# Reading a minibinder interface on RibD

A tryptophan sits on a loop of our target, offering a broad aromatic face to a binding partner. The target is the riboflavin biosynthesis protein RibD from Streptomyces, possibly a single domain of it, and the binder is a 68-residue helical miniprotein.

Target sequence: MQIRARLSMSADGYVTTPNGWPALTADPSFVSGQSHGIREFLADCEAALMGRTTFEPALTNSRWPWPDLDVFVLGSHRPEGTPDHVTTDSDPVRLLEKLRAANRGGDVHLIGGPRTIGTFHALGALDRLELVVLPLLFGDGMRLTRALSPETGLTFQSQRALPGGAVEIVYSCQGSRGNLPGKPASQR

Starting binder: MKLSLEQQVKDLIIEFFAEYGFDVDVRDTMLEEVVEYLREQGWPEDQEVTEEVFSEALYRVDERNRRR

Co-folded model of the target and the binder:
């Protein structure tokens, strides 16, 4: 089981446009639900992990956004009308225990929002950070590091070009926490 | 079953955020602006809004707003 976050950003490191909309909206080649390797990423996942504010609007949607994923929600309360198959908890440690106990070998999409990504990253539960770097310069917007600790070390896993000039970069979070940069091995 | 233009755009916004994981605070503003844009372009109220149409609308609205 790998807990994976997938985020898009401009080449100068902004996850939103200057208007505060997701960076993907400024890419003229982007098609929601189809572009930037999202289908391949989700094909590896059996579960979605998110905060209540990301989850709750789906209860009034005309169609369920996660038909192929088990849903796990972090929040202070269980929203009225939440389907029985959705797991909720106010404690992120208990929610992780439930998520791990239910896992059948597939990966977990840690969707967001930014506070929820930060919560699970701070617990050491984020295994992979997958970045889609867009061929755009925004000059302003929300920085990627708002969601993640600025002291987090990352281990390179892979990269590939995507259609439309985007680049996917995959990092591992778990291995980099065990080593501090710049310390000689002979002193340890 | 046919959905209103507003409901179709709302569904696409919620699916977009459920898939790409972002700040929920902009969804209401995005709904209003995208629906307004499509109406300005003459999009029929009873015609399906595809992912392609939705994504182009997002691009055009964001582009317009960057000038403000």
């Amino acid at each position: 089981m790998q807990i994976r976050a997938r985020l898009s950003m401009s080449a100068d490191g902004y996850v939103t446009t200057p208007n505060g909309w997701p960076a993907l909206t400024a890419d003229p080649s982007f098609v929601s639900g189809q572009s930037h390797g999202i289908r391949e990423f989700l094909a590896d996942c059996e579960a979605a992990l998110m905060g209540r504010t990301t989850f709750e609007p789906a209860l009034t949607n005309s169609r369920w956004p996660w038909p192929d994923l088990d849903v796990f929600v972090l929040g202070s309360h269980r929203p009225e009308g939440t389907p029985d198959h959705v797991t909720t908890d106010s404690d992120p440690v208990r929610l992780l225990e439930k998520l791990r106990a239910a896992n059948r070998g597939g990966d977990v999409h840690l969707i967001g929002g930014p506070r929820t990504i930060g919560t699970f990253h701070a617990l050491g539960a984020l295994d992979r950070l997958e970045l889609v770097v867009l061929p755009l310069l925004f000059g302003d917007g929300m920085r990627l590091t708002r969601a993640l600790s600025p002291e987090t070390g990352l281990t390179f896993q892979s990269q590939r070009a995507l259609p439309g000039g985007a680049v996917e970069i995959v990092y591992s979070c778990q291995g980099s926490r065990g080593n501090l940069p710049g310390k000689p091995a002979s002193q340890r | 079953m046919k959905l209103s233009l507003e409901q179709q755009v709302k569904d696409l916004i919620i699916e977009f955020f459920a898939e790409y994981g972002f700040d929920v605070d902009v969804r209401d503003t995005m709904l209003e602006e995208v629906v307004e844009y499509l109406r300005e372009q003459g999009w029929p109220e009873d015609q399906e809004v595809t992912e392609e149409v939705f994504s182009e609308a997002l691009y055009r609205v964001d582009e317009r707003n960057r000038r403000r």

That tryptophan is target W21. Every structure here is computed, and every verdict on binding is a prediction from the modelled interface, not a measurement. Each design makes swaps in the best binder so far, called the reference, and is compared with it.

## 1. K10->L and A18->W

Q: In the binder's first helix, K10 hydrogen-bonds to target T60, and A18 rests against target P65 and W66. Do K10->L and A18->W do anything to predicted binding at all?

A: Not really, so the reference stays. L10 has no steady partner. W18 keeps the alanine's contacts, adds target P57, A58 and I111, and hydrogen-bonds to the backbone of target T54. There is evidently room for a large ring, but the pair brings no net gain.

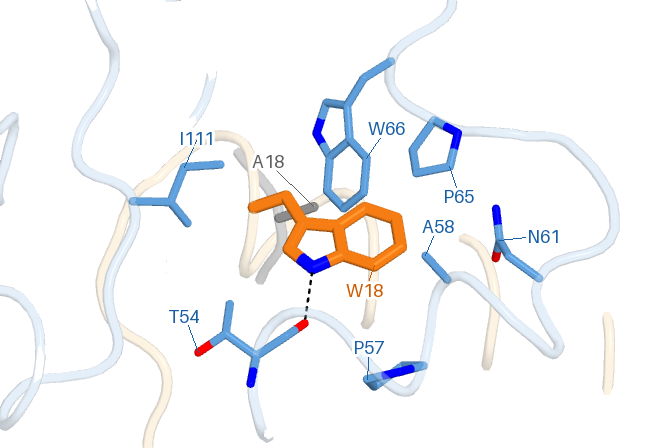
A18->W near target P57, P65, W66 and I111, with the old side chain gray, the new one orange and target residues blue. Each close-up shows one of several predicted models, with close polar atoms joined by dashes; the discussion ignores those that don't recur across predictions.

## 2. E52->F and S55->P

Q: In the third helix, binder E52 touches target V31 and hydrogen-bonds to Q34, while binder S55 touches target F30 and V31 and bonds to the S32 backbone. Do E52->F and S55->P leave binding unchanged?

A: No, predicted binding goes down. F52 still meets target V31 and P55 lies against target P28 and F30, but both hydrogen bonds disappear. That loss, or proline straining the helix, may be responsible.

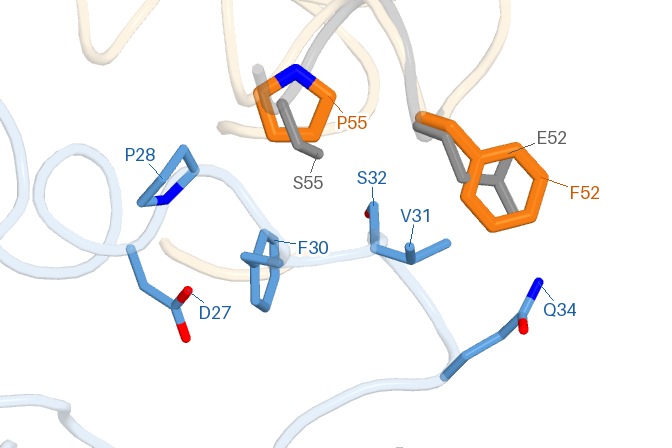
S55->P and E52->F beside target F30, V31, S32 and Q34.

## 3. K10->R and D11->N

Q: Binder K10 bonds to target T60. Its neighbour D11 touches target N61 and bonds to both the side chain and backbone of target S62. Do K10->R and D11->N favour or disfavour binding?

A: Neither, in the model. R10 finds no lasting contact, while N11 still touches target N61 and keeps a hydrogen bond to S62. A neutral amide seems able to stand in for the acid.

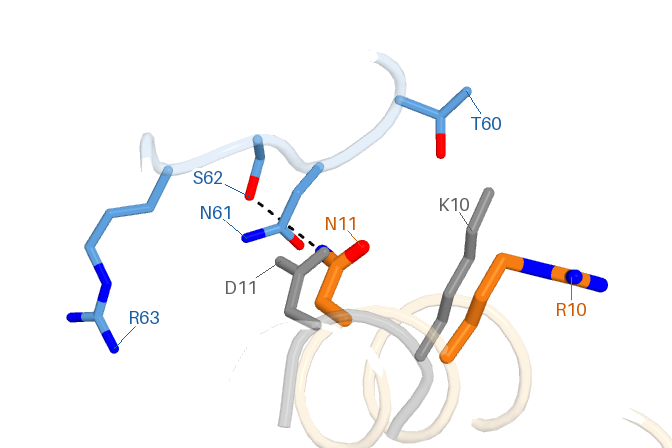
D11->N and K10->R near target T60, N61 and S62.

## 4. K10->G and D11->E

Q: Take the same binder residues, with their bonds to target T60 and S62. Do K10->G and D11->E render the binder less effective?

A: No, it is predicted to be about equally effective. The longer E11 reproduces the aspartate's contacts, and G10 makes none. With leucine, arginine and glycine all tolerated, the bond to target T60 looks dispensable.

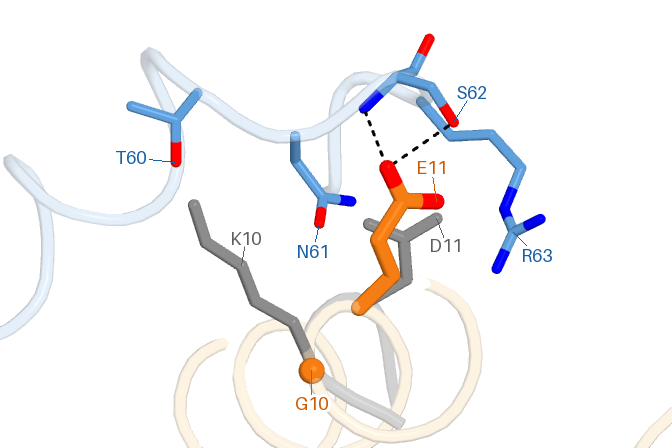
D11->E and K10->G near target T60, N61 and S62.

## 5. Y20->W and F54->H

Q: Binder Y20, in the first helix, nestles against target L24, F30 and I38 and bonds to the backbone of G33 and S35. Binder F54, in the third, touches target S32. Do Y20->W and F54->H do anything to binding?

A: Not really, the prediction is neutral. W20 keeps target L24 and I38 and reaches R6, L7, S8, H36 and V132, while H54 loses steady contact. Broader packing may make up for the tyrosine's hydrogen bonds.

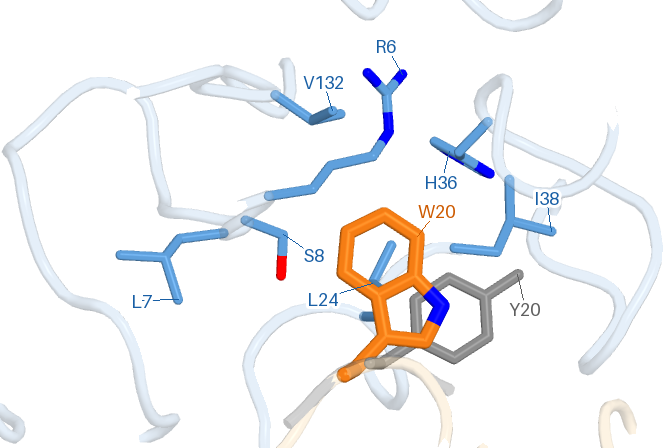
Y20->W among target R6, L7, L24, H36 and I38.

## 6. I14->V and F22->E

Q: Binder I14, in the first helix, lies against target P57, A58 and N61. Binder F22, in the following loop, meets target V15, T16 and P22. Do I14->V and F22->E leave binding unchanged?

A: Yes, it is predicted to stay about level. V14 keeps the same partners, and E22 only grazes the target. The ring's packing apparently adds little overall.

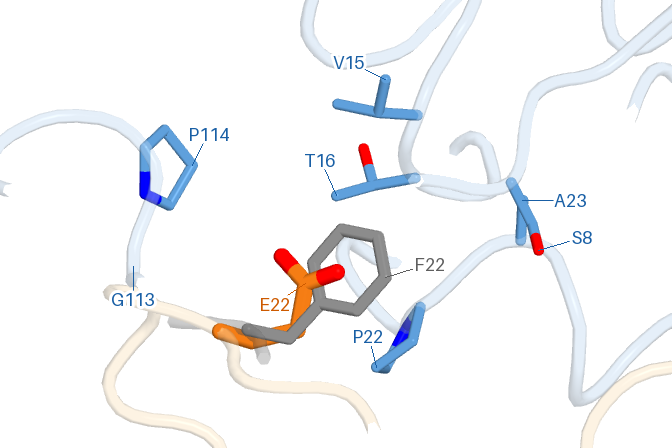
F22->E near target V15, T16, P22 and P114.

## 7. E19->L and D62->S

Q: Binder E19, in the first helix, sits against target I38 and L42. Binder D62, in the third, hydrogen-bonds to target T17 and N19 and touches W21. Do E19->L and D62->S favour or disfavour binding?

A: They favour predicted binding, and this design becomes the reference. L19 brushes target I38, L42 and their neighbours, and S62 brushes target T17, W21, T25 and A26. Such faint contacts hardly explain the gain, though removing a charge from beside hydrophobic side chains may help.

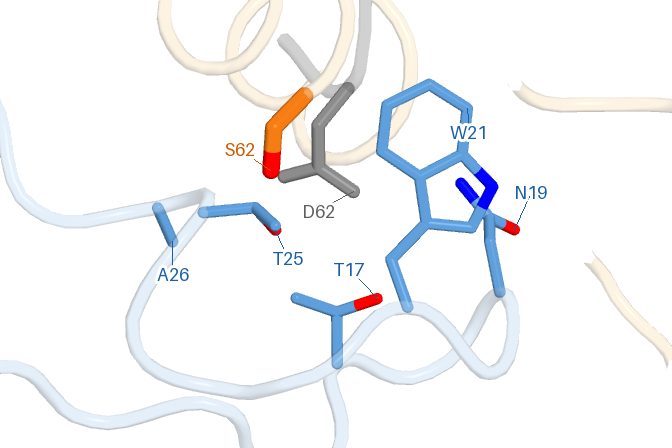
D62->S near target T17, N19, W21 and A26.

## 8. I14->V and N65->L

Q: In the new reference, binder I14 still meets target P57, A58 and N61, and N65, in the third helix, has a backbone hydrogen bond with target N19. Do I14->V and N65->L make the binder less effective?

A: No, it is modelled as about equally effective, and neither swap is kept. V14 lets go of target A58, while L65 trades the hydrogen bond for packing on target N19 and W21. These small changes may be unimportant or may cancel.

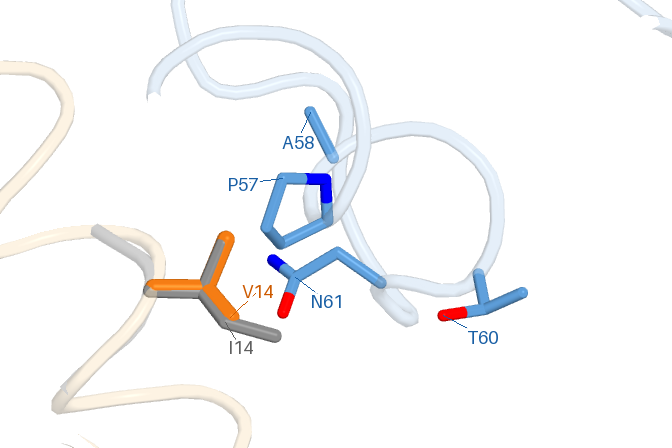
I14->V beside target P57, A58 and N61.

## 9. I14->V and F22->G

Q: Binder I14 has those same partners, and binder F22 now lies against target L7, V15 and P114. Do I14->V and F22->G do anything to binding at all?

A: Yes, they strengthen predicted binding, and both enter the reference. V14 touches target P57 and N61, G22 skims target I111, G113 and P114, and binder Y59 gains a backbone bond with target T25. The earlier designs with V14 were neutral, which points toward the glycine without isolating it. A smaller, more flexible loop residue may let the helices settle better.

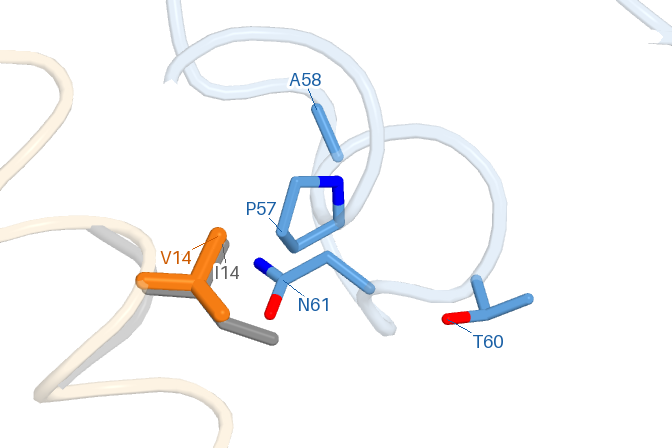
I14->V with target P57, A58, T60 and N61 around it.

## 10. R27->P and F54->S

Q: Binder R27, in the second helix, hydrogen-bonds to the backbone of target T53, and binder F54 touches target S32. Do R27->P and F54->S leave binding unchanged?

A: No, computed binding goes down. P27 touches target W21 instead, and S54 has no steady partner. The S32 contact also vanished in neutral design 5, so likelier causes are the missing arginine bond, a distorted helix, or loss of a ring that supports the binder's fold.

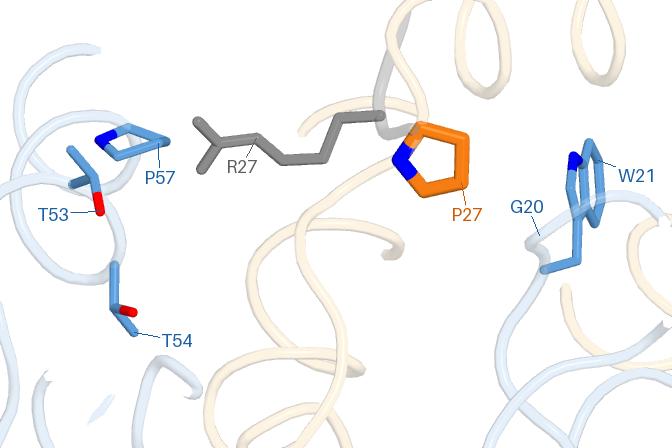
R27->P near target W21, T53 and P57.

## 11. Y20->F and Y59->V

Q: Binder Y20 packs against target L24, F30 and I38 and bonds to the G33 backbone. Binder Y59, in the third helix, covers target A26 and P28 and shares a backbone bond with T25. Do Y20->F and Y59->V favour or disfavour binding?

A: They disfavour it in the prediction. F20 keeps the packing but lacks the hydroxyl and its bond. V59 shifts to target D27 and P28 and loses the bond with T25. Either loss could matter, and valine also suits helices poorly.

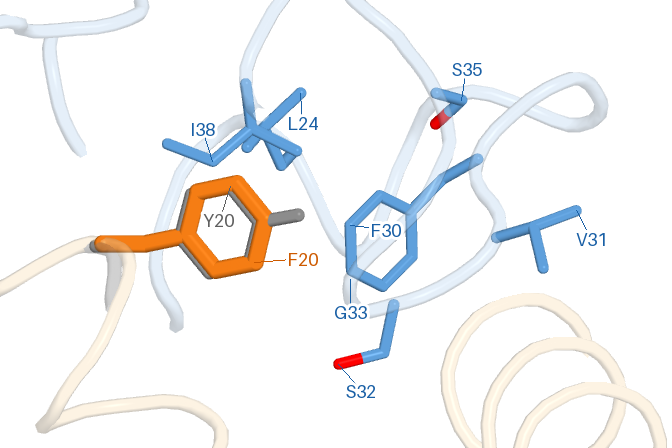
Y20->F among target L24, F30, G33 and I38.

## 12. M1->S and S62->D

Q: Binder M1 has no steady target contact, and binder S62 touches target A26. Do M1->S and S62->D render the binder less effective?

A: No, predicted binding is about the same, and the reference stands. S1 stays clear of the target, and D62 touches target A26 without recovering its original hydrogen bonds. This hints that L19 mattered more than S62 in design 7, although the background has since changed.

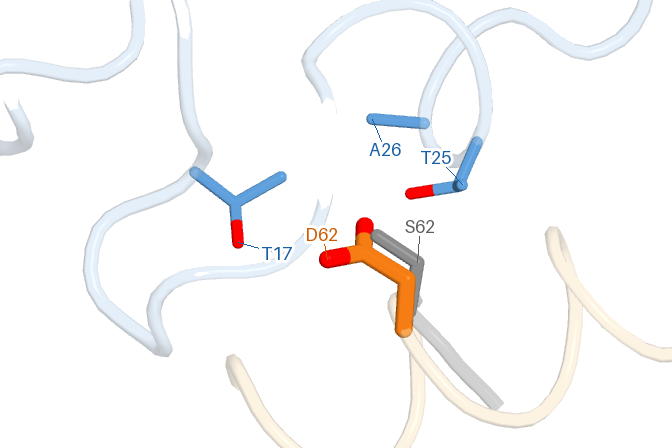
S62->D near target T17, T25 and A26.

## 13. M30->Q and E33->P

Q: Binder M30 and E33, in the second helix, both lean on target W21. Do M30->Q and E33->P do anything to binding?

A: Yes, they greatly weaken predicted binding. Q30 still touches target W21, but P33 does not, and binder L58 loses it too. A more polar neighbour and a helix-breaking proline plausibly upset the cradle around that ring, though their shares cannot be separated.

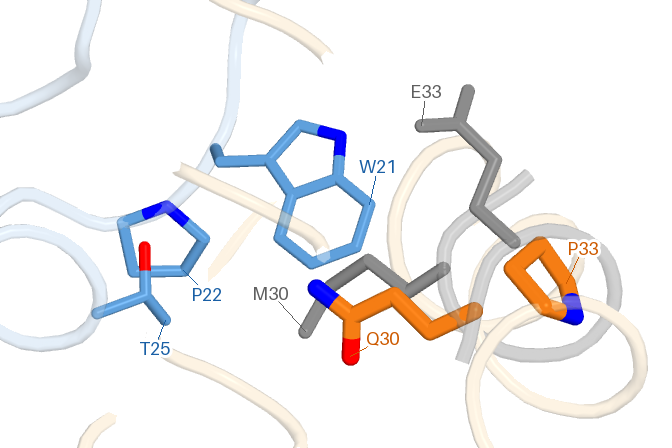
M30->Q and E33->P around target W21, P22 and T25.

## 14. L19->V and F54->D

Q: Binder L19 lightly brushes target G33, I38, L42 and H109, and binder F54 touches target S32. Do L19->V and F54->D leave binding unchanged?

A: No, predicted binding falls steeply. V19 packs against target I38 alone, and D54 makes no steady contact. These changes scarcely explain so large a drop. Both residues are poorer helix formers, and replacing a ring with a charge may unsettle the binder itself.

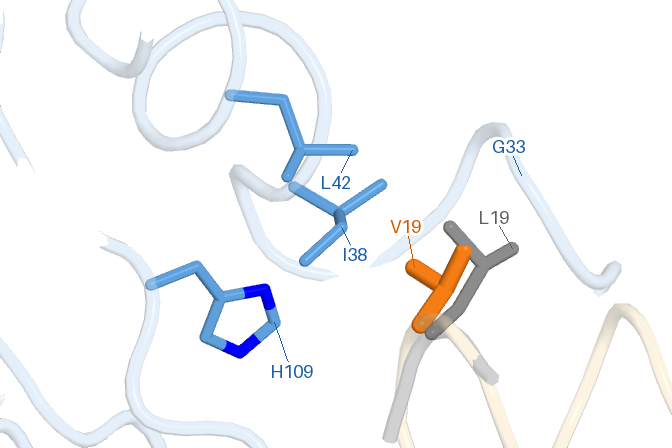
L19->V near target G33, I38, L42 and H109.

## 15. F17->W and G22->T

Q: Binder F17, in the first helix, rests on target P22, while binder G22 skims target I111, G113 and P114. Do F17->W and G22->T favour or disfavour binding?

A: They disfavour modelled binding. W17 keeps target P22, and T22 presses on target T16 and P22, but the backbone bond between binder Y59 and target T25 goes. Extra bulk at either position may shift how the binder sits.

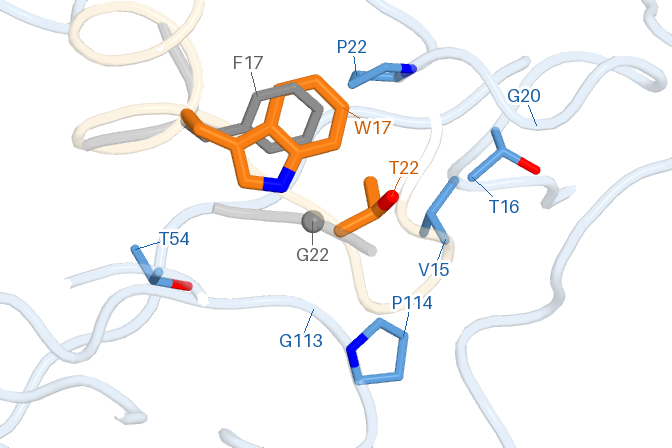
G22->T and F17->W near target T16, P22 and G113.

## 16. A18->G and V26->A

Q: Binder A18 touches target P65 and W66, with a backbone hydrogen bond to the latter. Binder V26, in the second helix, grazes target G20 and P22. Do A18->G and V26->A make the binder less effective?

A: No, it is expected to be about equally effective, so the reference stays. G18 loses the packing but keeps the bond, and A26 touches target W21. With tryptophan tolerated earlier, size at binder position 18 seems to matter little.

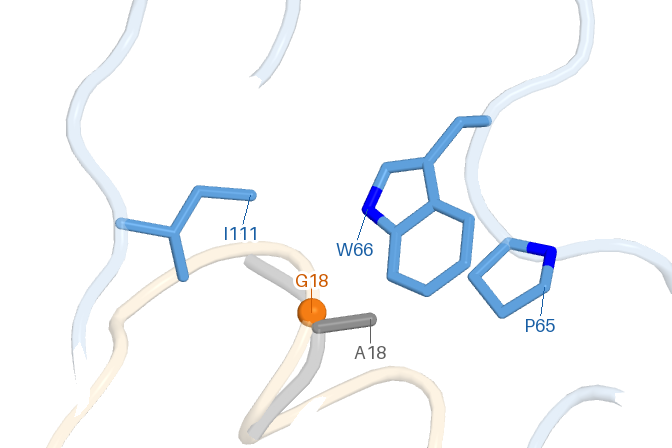
A18->G beside target P65, W66 and I111.

## What this target wants

The best binder is design 9, carrying I14->V, E19->L, F22->G and D62->S. Its modelled interface is confident, and it is predicted to bind far better than the start.

Final binder: MKLSLEQQVKDLIVEFFALYGGDVDVRDTMLEEVVEYLREQGWPEDQEVTEEVFSEALYRVSERNRRR

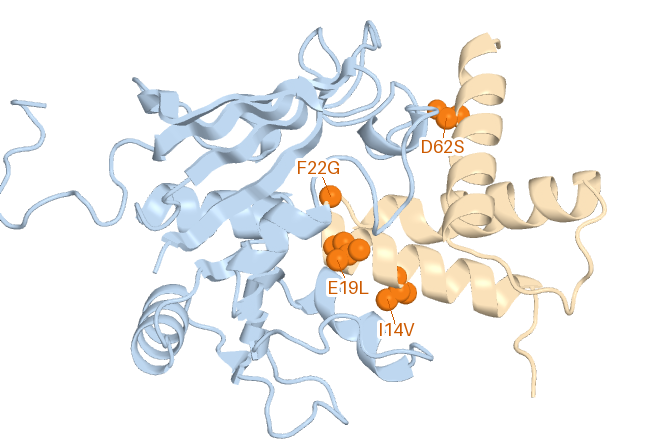
The final complex, with the target pale blue, the binder pale orange and side chains that differ from the start as orange spheres.

The predictions favour a largely hydrophobic cradle for target W21, built from binder M30, E33, V34, L58 and V61, with binder F16 and F17 against target P22. They favour a large aromatic at binder position 20, tyrosine or tryptophan, against target L24 and I38, and tyrosine at 59 over target A26 and P28. Polar binder residues supply the hydrogen bonds: D11 to target S62, E15 to target N61 alongside a salt bridge with R63, R27 to target T53, E51 and E52 to target Q34, and S55 to target S32.

Within the binder, the predictions lean toward leucine at 19, glycine at 22 and a ring at 54, while positions 10, 11, 14, 18 and 62 tolerate the alternatives tried. Because every swap came paired, these preferences remain inferences. The things to avoid appear to be proline in the contacting helices, small polar or acidic residues at 54, and added bulk around 17 and 22.